The target is a Staphylococcus transcriptional regulator of the SarA/Rot family.

Target sequence: MNHTEKKIISELKKRHNLKLNDILFLHHLKTTDSRRISLHKVKQSIDFSLMEIHKSLTALTENGIIGKERSTEDERKVFITITDEQEEKMTEVLENFKILIKDTIQS

Starting nanobody, numbered sequentially along the chain: QVQLQESGGGLVQAGGSLRLSCAASGSIFSRNFMGWYRQAPGKQRELVAVIIYRITYLADSVKGRFTISRDNAKNTVYLQMDSLRPEDTAVYYCNARIFRGGYTEYWGQGTQVTVSS

Computed backbone of the complex, before any changes:
């Protein structure tokens, strides 16, 4: 059997210290085309469980690829924040993933 | 466990369009790799397109002419083929790759696409 997807997972961990779900989460954020994204809205729109969302949010924040902040008006409201430098990194990660698909899935 | 059924192939004139469908039976997640390969007579099978969640990849030879999409409610993946060329003539195969503790790959039986000049 072809273990192509295992190679992709291994390379994501090696290159970025990320799991596949983290890449999919990043892509979801990128498609919002916003630098300040309501976590509540993400929870309503993404096809992830709450546990998966928390895991990816944690992983991406710890890697410095995204940030988060609480609303000064209501601390229960959390926003995902993306700086210019973080957007460049997001784009690099997503482009590297597409290249990895091309190089690994072609057999 | 998982079965893939392609449909939508046929004979079409160059410049025309076709839409291939791949209906999956069984447990399929939106986060599995699904895609299309093609094989022309006497040639090796080649990747045409892949979709995982909302991320798509298209081979350079079809980029700008083909689009891959999915309908999770129908458990179906589509390949929209526009501006078809005789060189696109092949048997097109749907593929699903499931990674869940292990690795399993599923193939459809194929659907013939013939593009006449």
């Amino acid at each position: 059997m072809n273990h192509t997807e295992k190679k992709i997972i291994s390379e994501l961990k090696k290159r970025h210290n990320l799991k596949l779900n983290d890449i999919l989460f990043l892509h979801h954020l990128k498609t919002t085309d916003s630098r300040r994204i309501s976590l509540h809205k993400v929870k309503q729109s993404i096809d992830f469980s709450l546990m998966e969302i928390h895991k990816s949010l944690t992983a991406l924040t710890e890697n410095g690829i995204i940030g988060k902040e609480r609303s000064t008006e209501d601390e229960r409201k959390v926003f995902i924040t993306i700086t210019d430098e973080q957007e460049e990194k997001m784009t690099e990660v997503l482009e590297n993933f597409k290249i990895l698909i091309k190089d690994t899935i072609q057999s | 466990q998982v079965q893939l059924q392609e449909s939508g192939g046929g004979l079409v004139q160059a410049g025309g369009s076709l839409r291939l469908s791949c209906a999956a039976s069984g447990s399929i997640f939106s986060r599995n790799f699904m895609g299309w390969y093609r094989q022309a007579p006497g040639k090796q099978r080649e990747l045409v397109a892949v979709i995982i969640y909302r991320i798509t990849y298209l081979a350079d030879s079809v980029k700008g002419r083909f689009t891959i999409s999915r309908d999770n409610a129908k458990n179906t993946v589509y390949l929209q083929m526009d501006s078809l060329r005789p060189e696109d003539t092949a048997v097109y195969y749907c593929n699903a790759r499931i990674f869940r503790g292990g690795y399993t790959e599923y193939w459809g039986q194929g659907t013939q696409v013939t593009v006449s000049s």

Every structure and every effect on binding described here is a computed prediction rather than a measurement.

The first step makes four replacements in the binder: arginine 54 to glycine and threonine 56 to isoleucine in CDR2, with phenylalanine 99 to valine and arginine 100 to serine in CDR3. The variant is predicted to bind better and becomes the template, the design on which further steps build. Phe99 lay against the target's helical Glu5, Lys6 and Ile9, whereas the smaller Val99 keeps only Glu5. Arg54 grazed target His27, His28 and Thr31, and Gly54 grazes just His27. Positions 56 and 100 make no steady contact before or after. Elsewhere, binder Tyr53 gains packing on target Asp47, and binder Tyr103 trades target Asn2 for Lys6. Trimming bulk may let the loops settle, but no single replacement can take the credit.

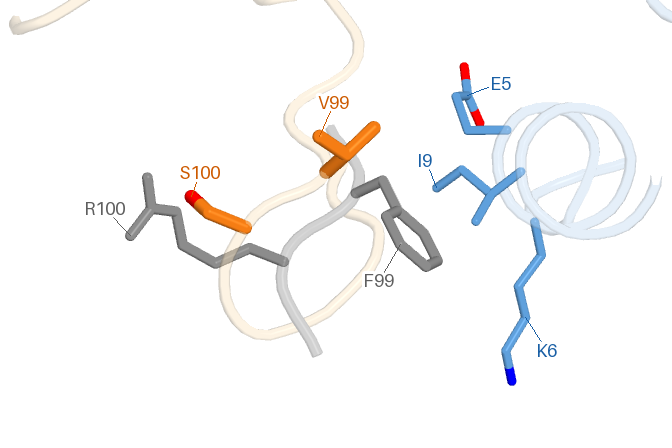
Phenylalanine 99 to valine and arginine 100 to serine near target Glu5, Lys6 and Ile9, with old side chains gray, new ones orange and target residues blue. These views use one predicted model apiece and draw its polar contacts as dashes; the text counts only contacts that most of the models share.

Step two changes arginine 31 to aspartate, tyrosine 53 to histidine, glycine 54 to isoleucine and tyrosine 103 to phenylalanine. Predicted binding moves sharply downward, with no reliable placement of the binder, so the template stands. In CDR1, Arg31 packed on target Leu24 and Phe48 and formed a salt bridge with Glu52, while binder Tyr53 hydrogen-bonded to target His28 and the Asp47 backbone. An aspartate facing Glu52 would turn attraction into repulsion, though the other replacements may also contribute.

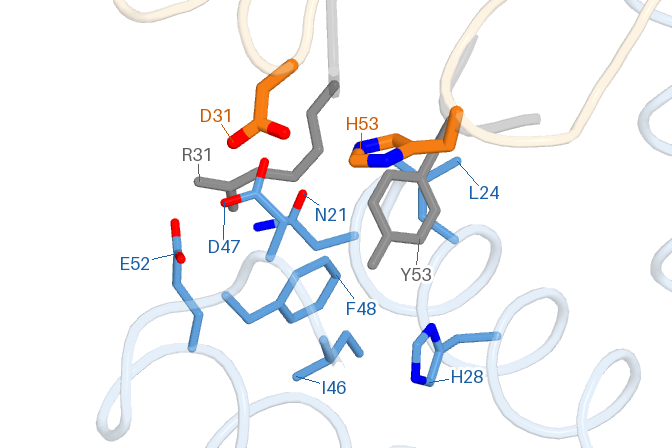
Tyrosine 53 to histidine and arginine 31 to aspartate, laid onto the template's pose near target Leu24, Asp47, Phe48 and Glu52.

Step three takes tyrosine 103 to phenylalanine alone. Computed binding is about unchanged, and the template keeps its tyrosine. Tyr103 rests on target Glu5 and Lys6, and Phe103 rests on Asn2, Glu5 and Ile9. The ring shifts its contacts along the same patch, suggesting that the hydroxyl adds little.

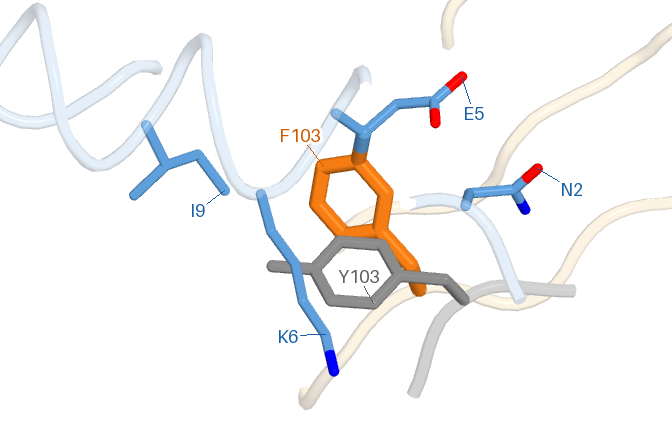
Tyrosine 103 to phenylalanine beside target Asn2, Glu5, Lys6 and Ile9.

Step four changes glycine 54 to leucine. This is predicted to weaken binding and is not kept. Where glycine brushed target His27, leucine also reaches His28 and Thr31, but only lightly, and binder Arg31 loses its hydrogen bond to the backbone of target Asp47. The added bulk may disturb neighbouring contacts without finding a pocket of its own.

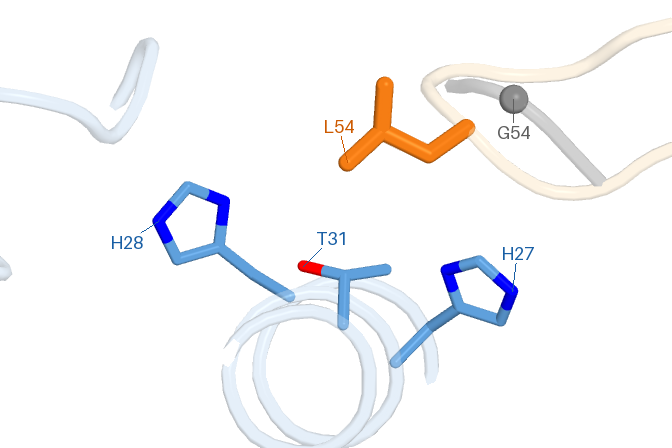
Glycine 54 to leucine beside target His27, His28 and Thr31.

In step five the replacement is threonine 104 to alanine, in CDR3. The prediction is improved binding, and this variant becomes the template. Thr104 had no steady contact and Ala104 only skims target Glu5, while binder Val50 gains packing on target Ile101. So light a touch hardly explains the gain, which may come indirectly from how the binder seats itself.

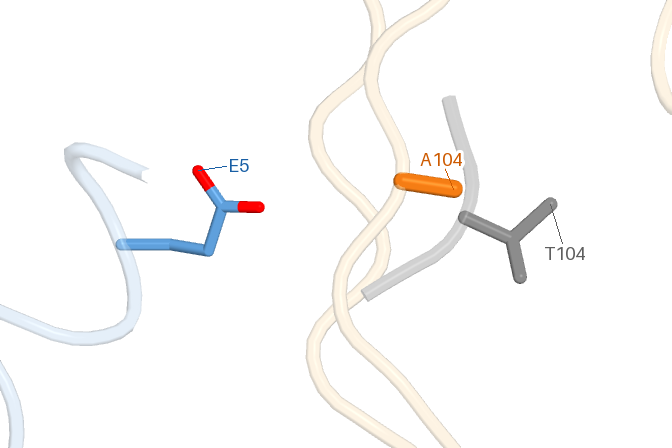
Threonine 104 to alanine near target Glu5.

Step six alters the new template by tyrosine 103 to phenylalanine. Its modelled grip stays much as it was, and tyrosine remains. Both rings pack on target Glu5, Lys6 and Ile9. Phe103 adds packing and a backbone hydrogen bond with target His3, a reminder that extra contacts need not improve a prediction.

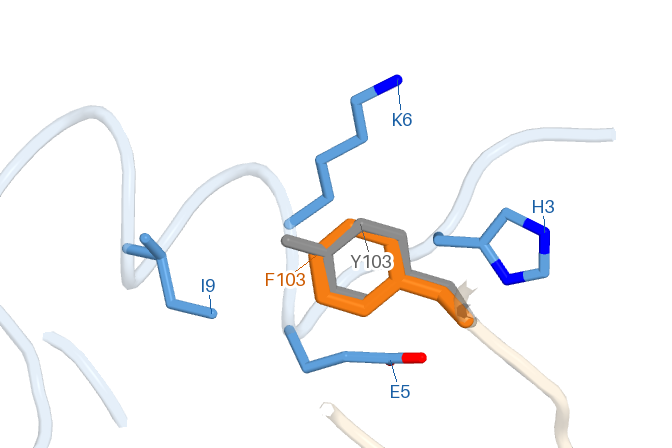
Tyrosine 103 to phenylalanine beside target His3, Glu5, Lys6 and Ile9.

Step seven combines arginine 31 to tyrosine, tyrosine 53 to histidine, isoleucine 55 to tyrosine and tyrosine 57 to tryptophan. The variant is expected to bind far worse, has no dependable pose, and is dropped. Tyrosine cannot reproduce the Arg31 salt bridge to target Glu52. In the template, Ile55 fits against target His27, Phe97 and Lys98, and Tyr57 against Ile101 and Lys102. Larger rings could crowd these helical surfaces, although the causes cannot be separated.

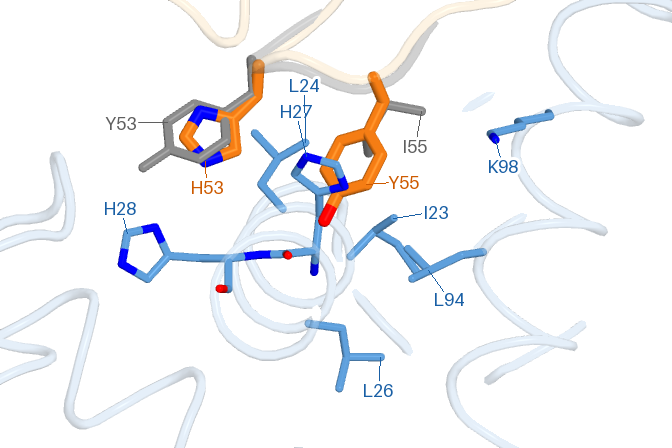
Isoleucine 55 to tyrosine and tyrosine 53 to histidine, laid onto the template's pose near target Leu24, His27, His28 and Lys98.

Step eight changes tyrosine 103 to arginine. The predicted direction for binding is downward, and the template holds. The ring covered target Glu5, Lys6 and Ile9, but arginine merely grazes Asn2 and forms no salt bridge with Glu5. Binder Val99 also loses target Ile9, and new packing on target Gln106 and Ile46 evidently does not compensate. Since phenylalanine is tolerated, this site seems to prefer a flat aromatic face to a flexible charged chain.

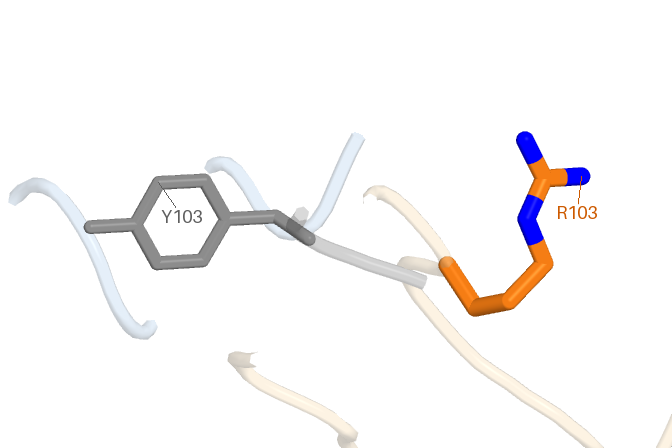
Tyrosine 103 to arginine, with the old binder laid onto the new pose and no target residue close enough to draw.

Step nine changes glycine 54 to valine. Computed binding is greatly reduced, no credible pose emerges, and glycine stays. Gly54 only brushes target His27, so lost contacts cannot account for this. Valine branches right beside the backbone and may strain the CDR2 loop more than leucine or the original arginine, which both allowed a pose. Isoleucine, tried here in step two, branches in the same way.

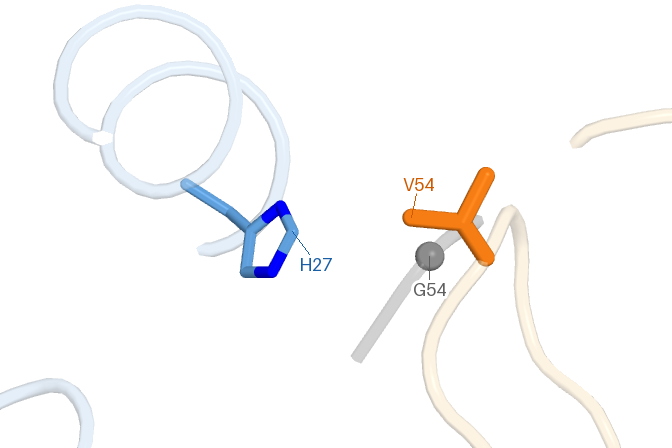
Glycine 54 to valine near target His27.

Step ten brings phenylalanine 33 to tyrosine, tyrosine 53 to phenylalanine, isoleucine 56 to valine and arginine 97 to phenylalanine. Together they are predicted to weaken binding severely, leaving the placement uncertain and the template intact. Binder Phe33 sat among target Glu5, Ile8, Phe97 and Ile101, a mostly nonpolar setting where a hydroxyl could be costly. The replacements also remove the groups that let binder Tyr53 hydrogen-bond to the target's Asp47 backbone and binder Arg97 pair with target Glu5. Any of these could matter.

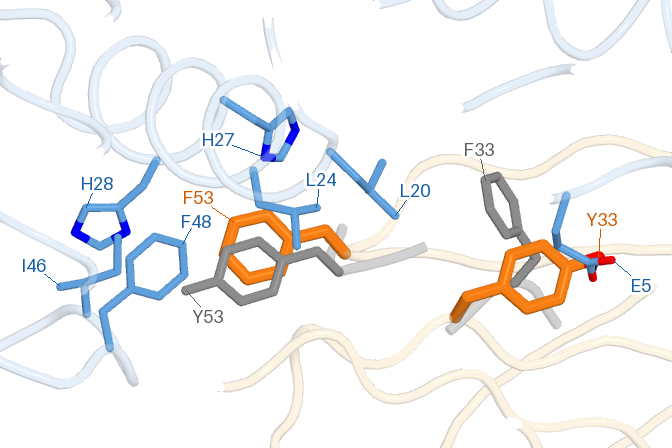
Tyrosine 53 to phenylalanine and phenylalanine 33 to tyrosine near target Glu5, Leu20, Leu24 and Phe48.

In step eleven the replacements are arginine 31 to lysine, isoleucine 52 to aspartate, tyrosine 53 to tryptophan and isoleucine 56 to leucine. The prediction is far weaker binding than the template's, without a trustworthy pose, and none is kept. Binder Ile52 nestled against target Leu20, Leu24 and Phe97. Burying a charge in that greasy patch is a plausible cause, though lysine and tryptophan may also fit poorly beside the target's Asp47 loop.

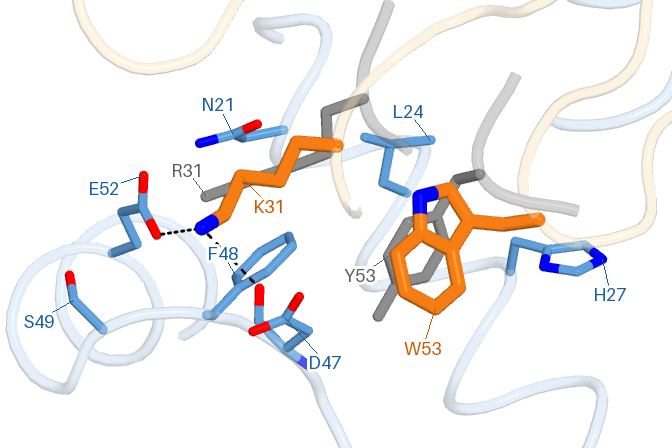
Arginine 31 to lysine and tyrosine 53 to tryptophan near target Leu24, Asp47, Phe48 and Glu52.

Step twelve alters CDR1 by asparagine 32 to aspartate. The modelled grip tightens, and the variant becomes the template. Neither side chain touches the target steadily, but binder Phe33 and Arg97 both gain packing on target Ile105. The effect looks indirect, perhaps through the positioning of the loop that carries Phe33.

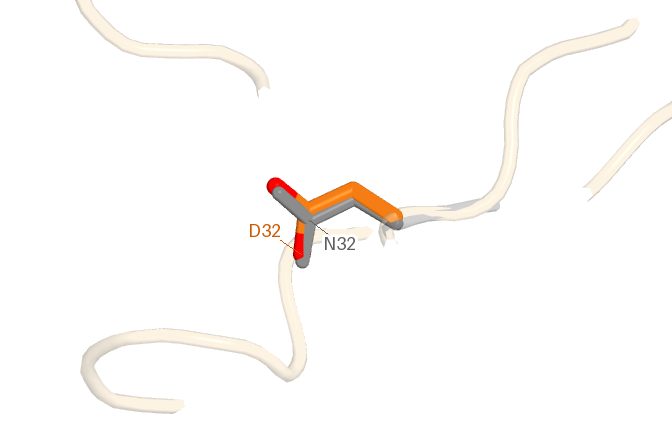
Asparagine 32 to aspartate, with no target residue close enough to draw.

Step thirteen joins arginine 31 to glutamine, phenylalanine 33 to tyrosine, isoleucine 52 to leucine and isoleucine 55 to glutamine. This variant is predicted to bind far worse and is set aside, with no convincing pose. Glutamine lacks the charge that paired Arg31 with target Glu52. Binder Phe33, Ile52 and Ile55 all converged on target Phe97, so changing their shape or polarity at once may spoil a shared hydrophobic core.

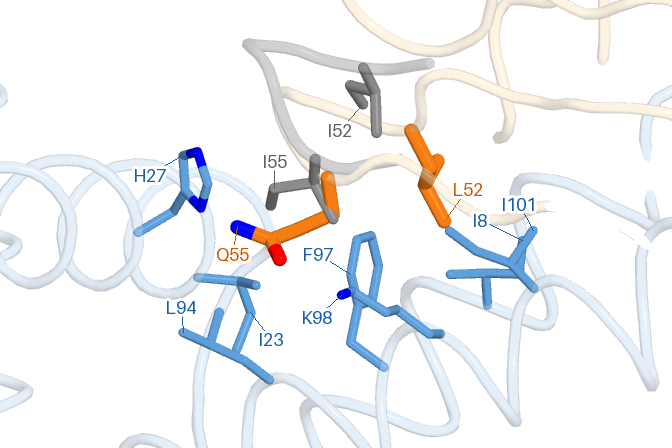
Isoleucine 55 to glutamine and isoleucine 52 to leucine, laid onto the template's pose near target His27, Phe97, Lys98 and Ile101.

Step fourteen returns to tyrosine 103 to phenylalanine. Predicted binding moves in neither direction, so the template is retained. Phenylalanine preserves the packing on target Glu5, Lys6 and Ile9 and adds His3. Across the templates tried, the two rings appear interchangeable.

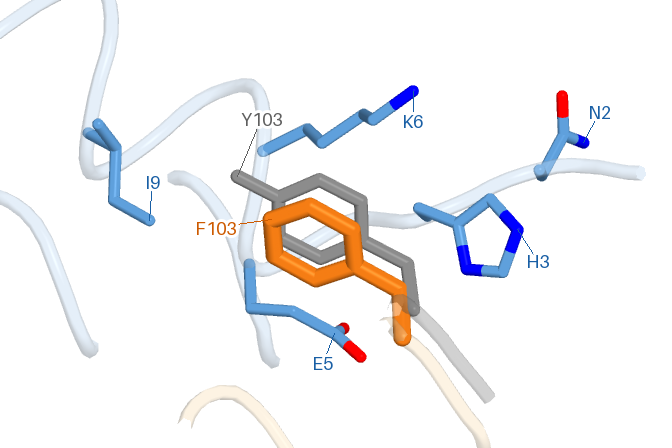
Tyrosine 103 to phenylalanine beside target Asn2, His3, Glu5, Lys6 and Ile9.

Step fifteen changes serine 30 to glutamine, tyrosine 57 to histidine, valine 99 to glutamine and tyrosine 103 to arginine. Computed binding is much reduced, and the template stays. The first three keep their target partners: Asp47 lightly for Gln30, Ile101 and Lys102 for His57, and Glu5 and Leu20 for Gln99. Arg103, however, only skims target Lys6 and Ile9. Binder Arg31 also loses its packing on target Leu24 and Phe48, and binder Phe33 loses target Phe97. Arg103 was unfavorable alone and probably contributes, but the loosening extends well beyond it.

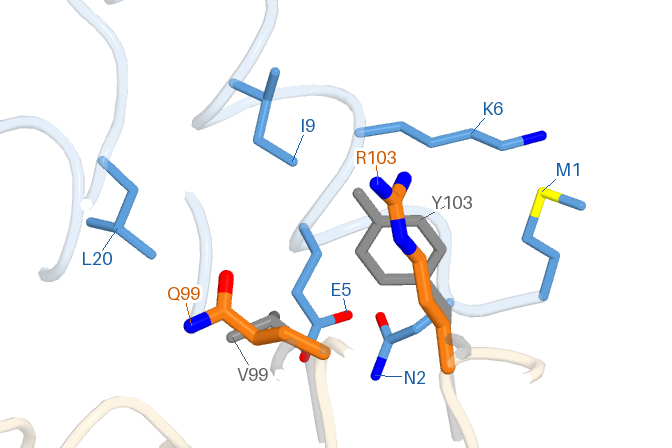
Tyrosine 103 to arginine and valine 99 to glutamine near target Glu5, Lys6, Ile9 and Leu20.

Step sixteen makes valine 50 to alanine, glycine 54 to leucine, isoleucine 55 to valine and glutamate 105 to asparagine. The expected effect is to weaken binding greatly, and the variant, lacking a settled pose, is discarded. Binder Val50 packed on target Ile101 and Ile105, and binder Ile55 on target His27, Phe97 and Lys98, while binder Glu105 had no steady partner. Shortening both hydrophobic side chains may leave gaps, compounding the cost already seen for Leu54.

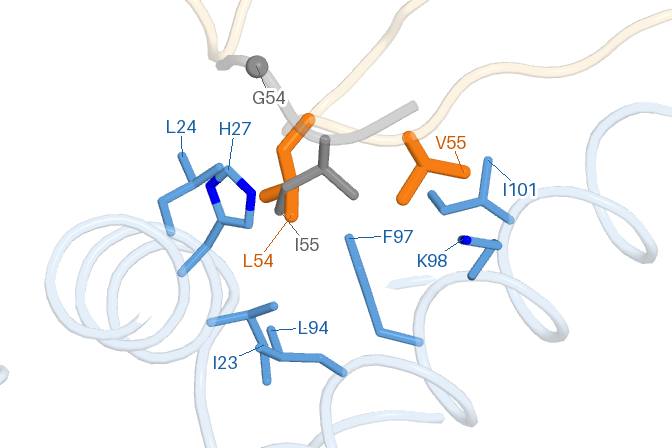
Isoleucine 55 to valine and glycine 54 to leucine near target Leu24, His27, Phe97 and Lys98.

In step seventeen the replacements are isoleucine 52 to valine, tyrosine 53 to glycine, isoleucine 56 to threonine and valine 99 to isoleucine. The prediction is weakened binding, and the template is unchanged. Val52 keeps target Phe97 but loses Leu20 and Leu24. Gly53 gives up the tyrosine's packing and its hydrogen bond to the target's Asp47 backbone. Thr56 still grazes target Lys98, and Ile99 trades target Leu20 for Ile9. New hydrogen bonds form with target Asn21 and His27, but binder Phe33 loses target Ile101 and Ile105. The polar gains apparently cannot repay the lost packing.

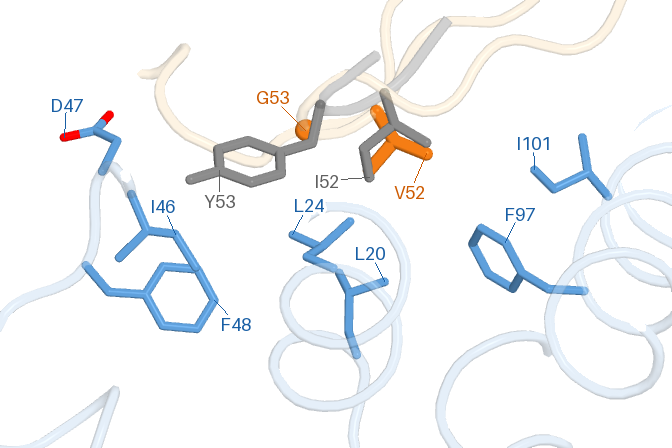
Isoleucine 52 to valine and tyrosine 53 to glycine near target Leu20, Leu24, Asp47, Phe48 and Phe97.

The best design overall is the template from step twelve, carrying Asp32, Gly54, Ile56, Val99, Ser100 and Ala104. It has a confidently modelled interface and is predicted to bind far better than the starting nanobody.

Final sequence: QVQLQESGGGLVQAGGSLRLSCAASGSIFSRDFMGWYRQAPGKQRELVAVIIYGIIYLADSVKGRFTISRDNAKNTVYLQMDSLRPEDTAVYYCNARIVSGGYAEYWGQGTQVTVSS

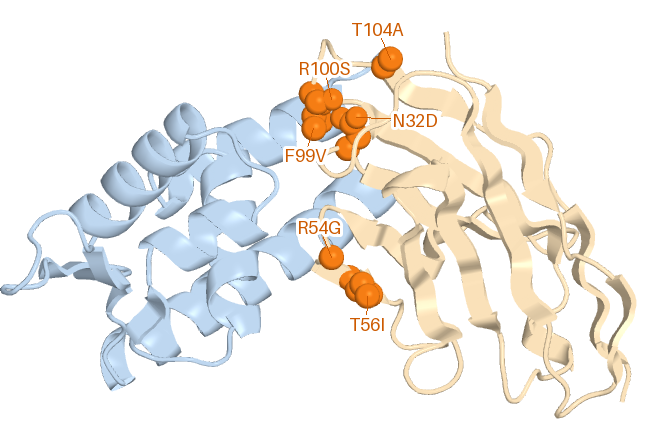
The whole final complex, with the target pale blue, the binder pale orange and side chains that differ from the start as orange spheres.

The predictions favor a binder that covers the target's helical Ile8, Leu20, Leu24, Phe97, Ile101 and Ile105 with well-fitted nonpolar side chains. Binder Phe33, Val50, Ile52 and Ile55 supply these, flanked by Tyr57 and framework Leu47, with Tyr37 hydrogen-bonding to the backbone of target Ile105. Around that core, they favor arginines at binder positions 31 and 97, paired with target Glu52 and Glu5, and a tyrosine at 53 against the target's Asp47 and Phe48 loop. These preferences rest on contacts and grouped replacements, so their individual weights are uncertain.

Single replacements give firmer guidance. The predictions favor either aromatic ring tried at binder position 103 over target Glu5, Lys6 and Ile9, glycine at 54, alanine at 104 and aspartate at 32, the last two despite little or no direct contact. They argue against arginine at 103 and against leucine or especially valine at 54. More tentatively, they discourage removing either salt bridge, shrinking the core side chains, or putting polar groups into the hydrophobic patch.